A tyrosine set in a glutamate-rich helix marks this site on a GntR family transcriptional regulator from Peptoniphilus. The starting binder was a helical minibinder of 83 residues. Nothing was measured experimentally: all structures and binding effects are computational predictions.

Target: MDKLNNEKLPIYMQIVEKFKHDILTGRLKSDEPLPSMRSLSKTMNVSLVTAKKAYDTMEELGLSYTIPGKGTFVNYQNLETIKEYKMMELEEKLSEMLIDAKNHGISKNQIIELLNLL

Starting binder: NRLFRRRAKFVQRQIRRIQKAMASGELDENYPRKGPVNNLKMLKKILERMDVEEEDDKKLKEELIEVIEELIEELKEQMRASQ

Folding the sequences together gives this model.
């Protein structure tokens, strides 16, 4: 599936990725209200259907929660867990790279030096 | 190993935060129970993805998963009762 998915992300997922980035980097504080769907639609020049799908997707991913009559908010308590899960994925990729490097006579220290140059 | 122990401590800290929120009643008014259920499910996935070899670490992993499953069930029961 991932090998076949080299196309540009759907627009609602682009919105999700933007909010995820802003939330995880601290540009949006946890437990702050997100824009209304109407405001998001206007600001990003997308349909209300697309804005709704983006917000529904954010809730499925645990990035936000909704309180009826009050709005949708950043889900602070889940962000640390989401970040920790991503770190675990990155560690697996790094392990694969280190094994490949070792098989070619490249040490862990040489990889660390490479990372410092990037 | 050291990496499992680090993550187990992270998971324990998150569980304690959720348990404290459940005991204080804050979940009912300020944080809908669906959020902690999602967090607990992710914490379980973190633990399940880690292979551990030492017996003490296997036991800790199993205990944490059991606590997580019990909390998920308790939260789901509270969600049904609040409808």
């Amino acid at each position: 599936m991932d090998k076949l998915n080299n196309e540009k992300l759907p627009i609602y997922m682009q919105i999700v990725e933007k909010f995820k980035h802003d939330i995880l980097t601290g540009r949006l504080k946890s437990d702050e209200p997100l824009p209304s769907m109407r405001s998001l639609s206007k600001t990003m020049n997308v349909s209300l259907v697309t804005a709704k799908k983006a917000y529904d997707t954010m809730e499925e991913l645990g990035l936000s929660y909704t309180i009826p009559g009050k709005g949708t908010f950043v889900n602070y308590q889940n962000l640390e867990t989401i970040k920790e899960y991503k770190m675990m994925e990155l560690e697996e990729k790094l392990s694969e790279m280190l094994i490949d490097a070792k098989n070619h006579g490249i040490s862990k220290n040489q990889i660390i030096e490479l990372l410092n140059l990037l | 190993n050291r990496l499992f122990r680090r993550r187990a401590k992270f998971v324990q800290r998150q569980i304690r935060r959720i348990q404290k929120a459940m005991a204080s009643g804050e979940l009912d008014e300020n944080y809908p129970r669906k959020g902690p259920v999602n967090n607990l499910k992710m914490l379980k996935k973190i633990l399940e993805r880690m292979d551990v070899e030492e017996e003490d670490d296997k036991k800790l992993k199993e205990e944490l998963i059991e606590v997580i499953e019990e909390l998920i069930e308790e939260l789901k029961e509270q969600m049904r009762a609040s409808q």

Each mutant was built on, and compared with, the best design so far, called the reference. Changed residues are always the binder's, and their contact partners the target's.

## Mutant 1: R7->L/M42->E

R7, in helix 1, formed salt bridges with E84 and E91 and lay against M88; M42, in helix 2, touched T81, I82 and Y85. The pair appeared highly detrimental to predicted binding. No reliable complex emerged. Removing a positive charge and adding a negative one probably suited this acidic surface poorly.

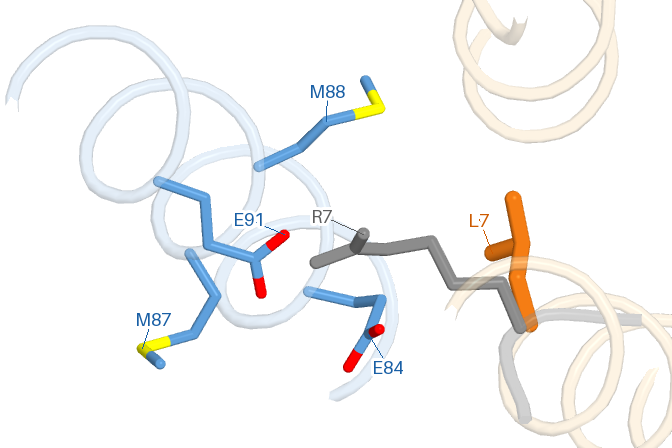
R7->L overlaid on the reference pose near target E84, M88 and E91, with the old side chain gray, the new orange and target residues blue. The close-ups each come from a single predicted structure, whose polar contacts are dashed; the description keeps to bonds found in a majority of the models.

## Mutant 2: R7->Y/N39->Y

Tyrosines replaced the salt-bridging R7 and helix 2's N39, which touched N78 and hydrogen-bonded to T81. This seemed to diminish predicted affinity sharply, leaving the binder's placement uncertain. Lost charge or crowding at 39 could have been responsible.

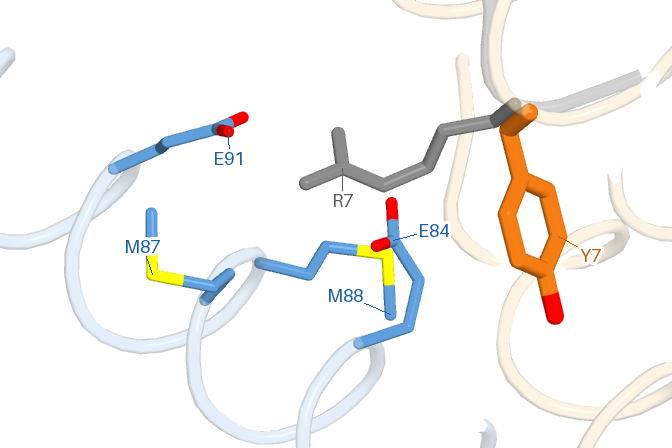
R7->Y overlaid on the reference pose near target E84, M88 and E91.

## Mutant 3: R7->H/I46->F

Alongside R7, this mutant changed I46, which rested on E84, Y85 and M88 from helix 2. It lost predicted affinity. H7 hydrogen-bonded to E84 and E91, but mostly neutral histidine probably substituted poorly for salt bridges. F46 kept the same partners, while binder M42 lost Y85, possibly displaced by the ring.

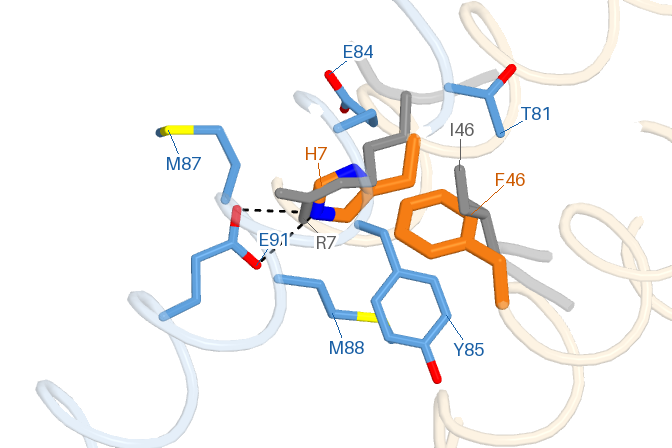
R7->H/I46->F with target E84, Y85, M88 and E91.

## Mutant 4: Q14->F

Q14, in helix 1, hydrogen-bonded to E80. With phenylalanine there, the binder was a far weaker predicted hit than the reference. It had no dependable pose, plausibly because a bulky ring cannot donate a hydrogen bond to the carboxylate.

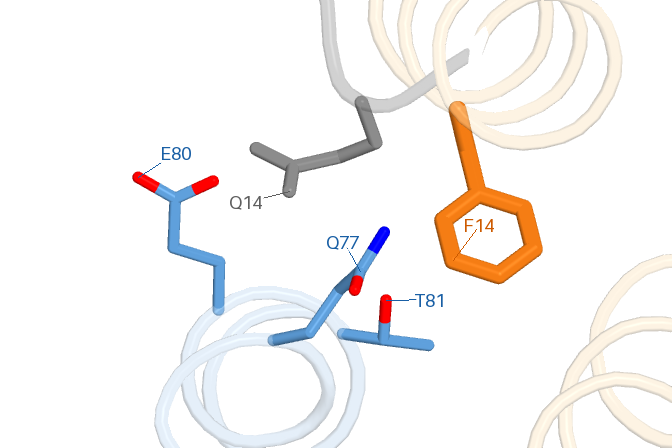
Q14->F with target Q77, E80 and T81.

## Mutant 5: R7->I/N39->L

Aliphatic side chains replaced R7, the partner of E84 and E91, and N39, the partner of N78 and T81. Predicted binding was much weaker than that of the reference, and the complex was poorly defined. Leucine is close to asparagine in size, suggesting that lost polar interactions, at either position, mattered more than bulk.

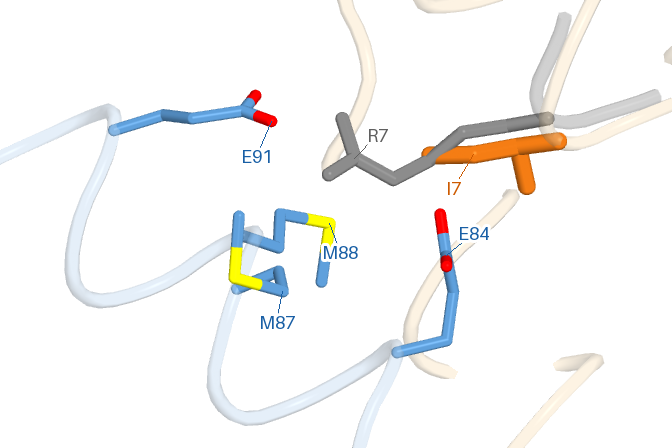
R7->I overlaid on the reference pose near target E84, M88 and E91.

## Mutant 6: R17->K/Y31->H

R17, in helix 1, formed a salt bridge with E80, and loop residue Y31 touched Y65, N75 and Q77. The pair appeared inconsequential for predicted binding and was not kept. K17 preserved the bridge and H31 still reached Y65 and Q77, so retaining a charge and a ring apparently sufficed.

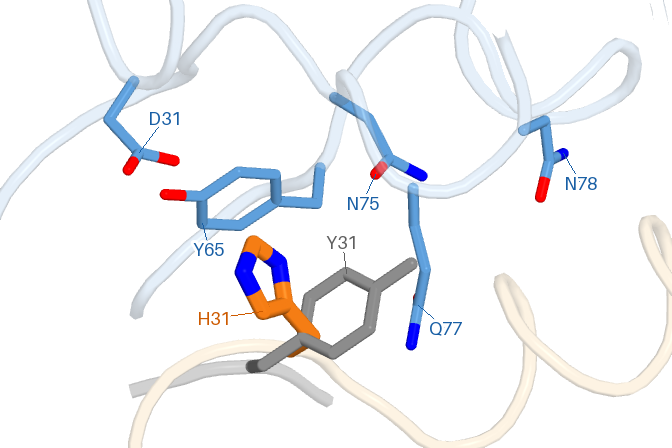
Y31->H with target Y65, N75, Q77 and N78.

## Mutant 7: N38->V/I46->M

N38, in helix 2, only grazed E59, G62 and N78, while I46 lay on E84, Y85 and M88. The pair seemed to enhance predicted affinity and became the reference. V38 settled against G62, where the absent side chain leaves room for a small nonpolar group. Flexible M46 kept the same partners and may have fitted them better; the two contributions were not separated.

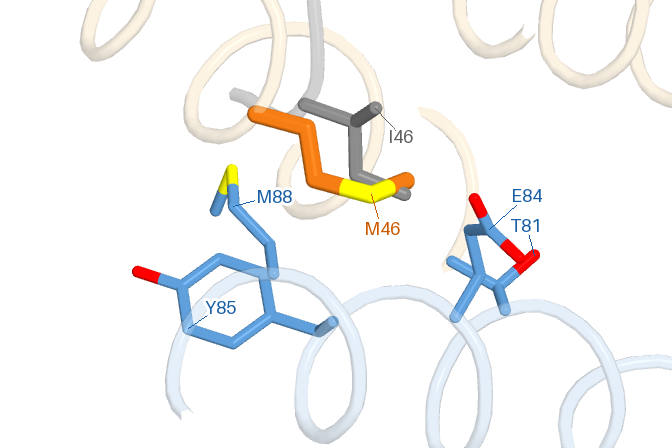
I46->M with target E84, Y85 and M88.

## Mutant 8: G35->S/M42->I

In helix 2, G35 scarcely reached N75, and M42 contacted T81, I82 and Y85. The mutant gained predicted affinity, and both changes were carried forward. S35 hydrogen-bonded to N75, I42 kept T81 and Y85 but not I82, and binder N39 gained a hydrogen bond to N78. The richer polar network was a plausible cause, though neither change was tested alone.

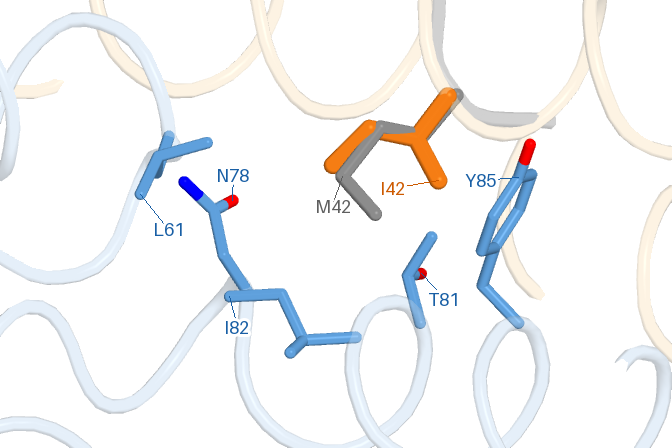
M42->I with target T81, I82 and Y85.

## Mutant 9: R6->Q/Y31->F

R6, in helix 1, formed a salt bridge with E84, and Y31 touched Y65 and Q77. This binder was a much weaker predicted hit, with no trustworthy pose. Since histidine had been tolerated at 31, the lost charge was a likely cause, but phenylalanine also lacks the hydrogen-bonding ability of both earlier rings.

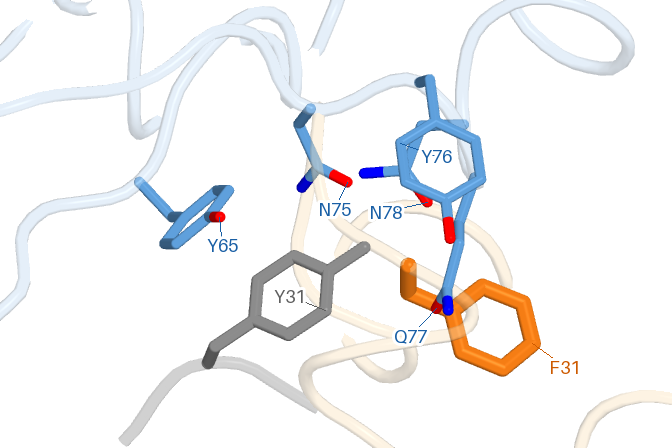
Y31->F overlaid on the reference pose near target Y65, Q77 and N78.

## Mutant 10: R7->E/R17->A

R7 paired with E84 and E91, and R17 with E80. Predicted binding fell far below that of the reference, and no convincing complex formed. Neither replacement could sustain those salt bridges, and E7 was probably repelled by the target's glutamates.

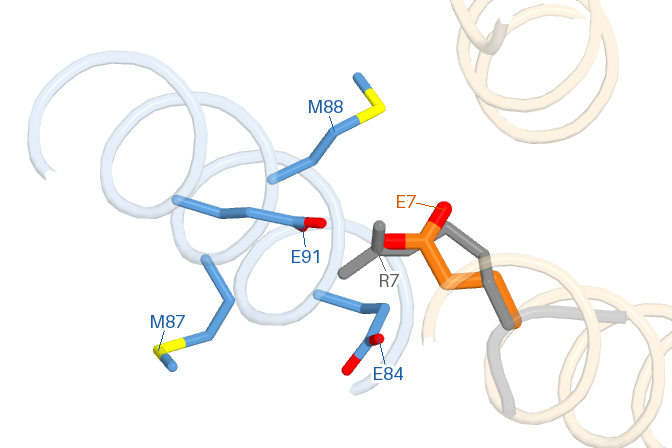
R7->E overlaid on the reference pose near target E84, M88 and E91.

## Mutant 11: Q14->L

Leucine replaced the glutamine that hydrogen-bonded to E80. The change appeared strongly detrimental to predicted binding. L14 merely brushed T81 and the pose shifted: binder R17 moved from E80 to Q77, R13 took up E80, Y31 left Q77, and S35 lost its bond to N75. Together with Q14->F, this suggested that glutamine's hydrogen bond helped hold the binder in register.

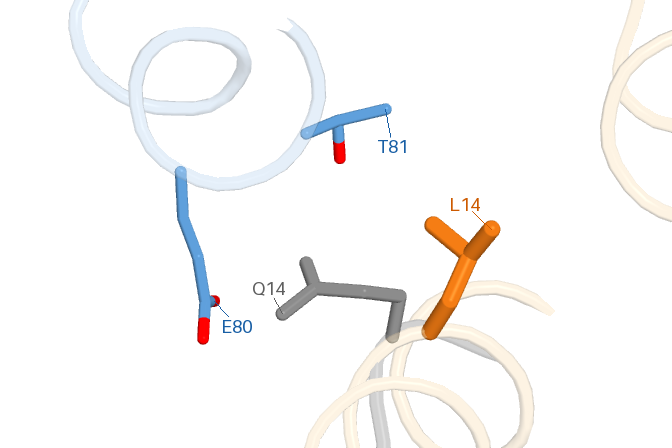
Q14->L with target E80 and T81.

## Mutant 12: P36->K

P36, in helix 2, had no persistent target contact. Lysine there seemed to enhance predicted affinity and entered the reference. K36 made no lasting contact either, although binder R17 gained a hydrogen bond to Q77. The effect was presumably indirect, through a more regular helix or added positive charge facing an acidic site.

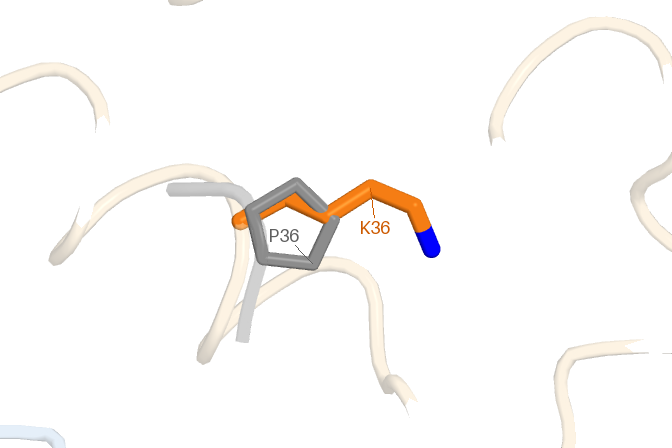
P36->K, with no target residue close enough to be drawn.

## Mutant 13: Y31->H/S35->I

Y31 now touched Q77 and hydrogen-bonded to N78; S35 hydrogen-bonded to N75 and, through a backbone bond, to N78. The mutant lost much of its predicted affinity. H31 touched only Y65, and I35 lay against Y65 and N75, keeping just the backbone bond. Binder R17 lost Q77, and E29 lost I67 and K70, suggesting a wider disturbance around the loop.

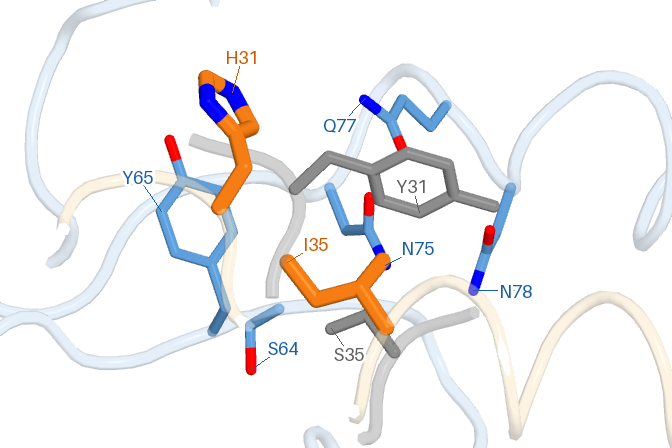
Y31->H/S35->I with target Y65, N75, Q77 and N78.

## Mutant 14: S35->I

Here the serine bonded to N75 was changed alone. The binder was a weaker predicted hit than the reference. I35 again traded that bond for packing on Y65 and N75, while binder Y31 lost its bond to N78 and E29 lost I67 and K70. The branched side chain probably crowded the loop. The milder decline implied that Y31->H, tolerated on an earlier background, had added to the preceding loss.

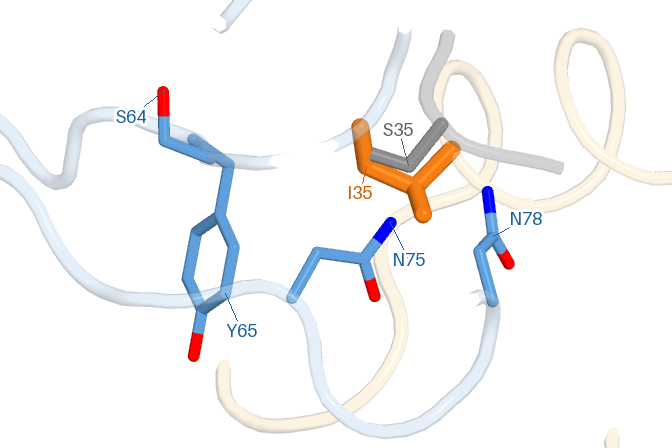
S35->I with target Y65, N75 and N78.

## Mutant 15: L43->S

L43, in helix 2, rested against T81. Predicted binding with serine was on par with the reference, which stayed unchanged. S43 hardly reached T81, binder N39 stopped packing against N78, and R49 lost its bridge to E89. A new hydrogen bond from binder Q14 to T81 may have compensated.

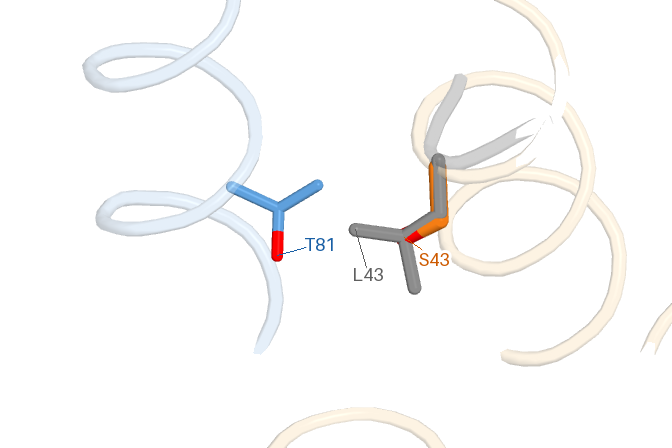
L43->S with target T81.

## Mutant 16: E73->K

E73, in helix 3, made no regular target contact. The charge reversal appeared inconsequential for predicted binding and was not adopted. K73 also stayed clear of the target, suggesting that positive charge did not help at every position.

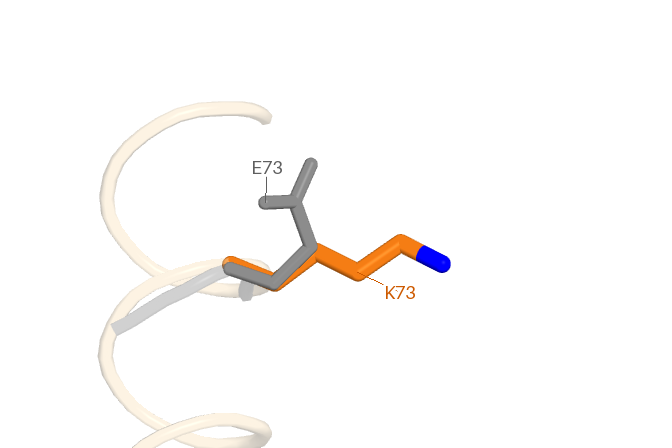
E73->K, with no target residue close enough to be drawn.

## Mutant 17: E29->A

Loop residue E29 touched I67 and formed a salt bridge with K70. Alanine seemed to leave predicted affinity intact and was not kept. A29 only skimmed Y65 and I67, so the peripheral bridge probably contributed little, and its loss was unlikely to explain the S35->I result.

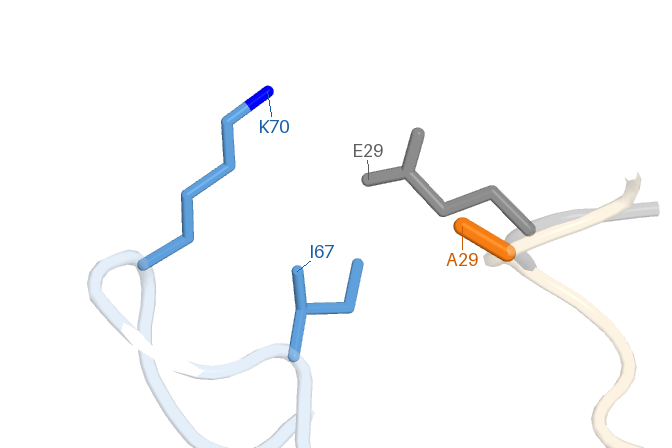
E29->A with target I67 and K70.

## Mutant 18: L3->K/R49->K

L3, in helix 1, grazed E91. R49, in helix 2, hydrogen-bonded to Y85, touched M88 and formed salt bridges with E89 and E92. The mutant kept its predicted affinity without displacing the reference. K49 packed against Y85 and M88 but lost the polar contacts, while K3 hydrogen-bonded to S95. Either those contacts were dispensable or the changes offset each other.

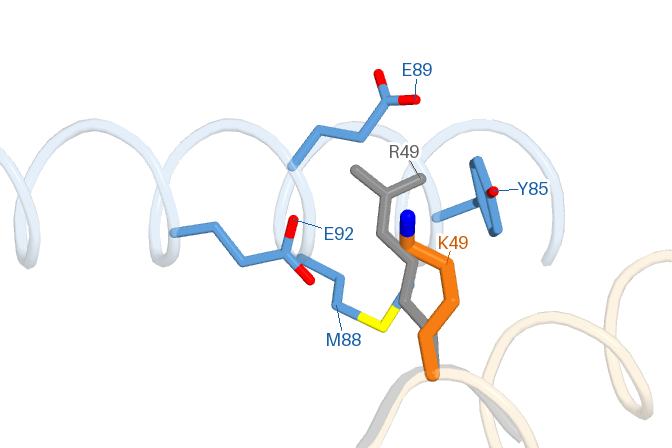
R49->K with target Y85, M88, E89 and E92.

## Final design and target preferences

The best design was mutant 12, carrying G35->S/P36->K/N38->V/M42->I/I46->M. Its predicted binding was far better than at the start, and its interface was modelled with confidence.

Final binder: NRLFRRRAKFVQRQIRRIQKAMASGELDENYPRKSKVVNLKILKKMLERMDVEEEDDKKLKEELIEVIEELIEELKEQMRASQ

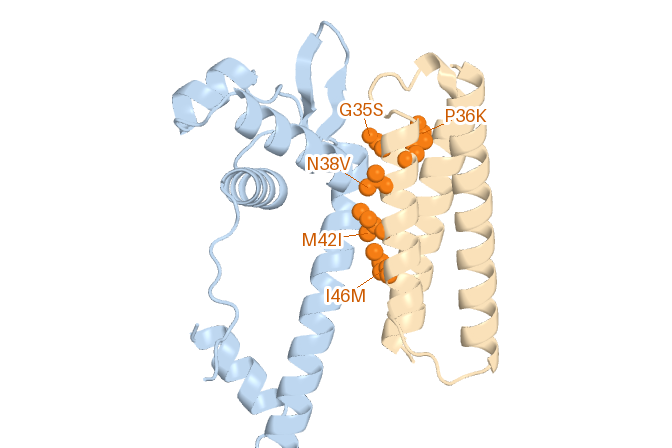
The final complex, target pale blue and binder pale orange, with side chains differing from the start as orange spheres.

The predictions favored a helix 1 that met the target's glutamates with positive and polar groups: R6 and R7 at E84, R7 at E91, and Q14 at E80, with F10 packed on E80, T81 and E84. Every mutant lacking R6 or R7 fared worse, though each carried another change; the preference for Q14 over nonpolar residues was isolated directly.

On helix 2, the predictions favored nonpolar I42 and M46 around target Y85, V38 against G62, and lysine over proline at 36. Small polar S35 and N39, with the loop's Y31, supplied hydrogen bonds to target N75, N78 and T81. Binder positions 29, 43 and 73 tolerated the changes tried, as did 3 and 49 together. The features to avoid, by these predictions, were nonpolar residues at 14, a bulky hydrophobe at 35 and, less certainly, lost positive charge at 6 or 7, larger or nonpolar residues at 39, and acids facing the glutamate-rich helix.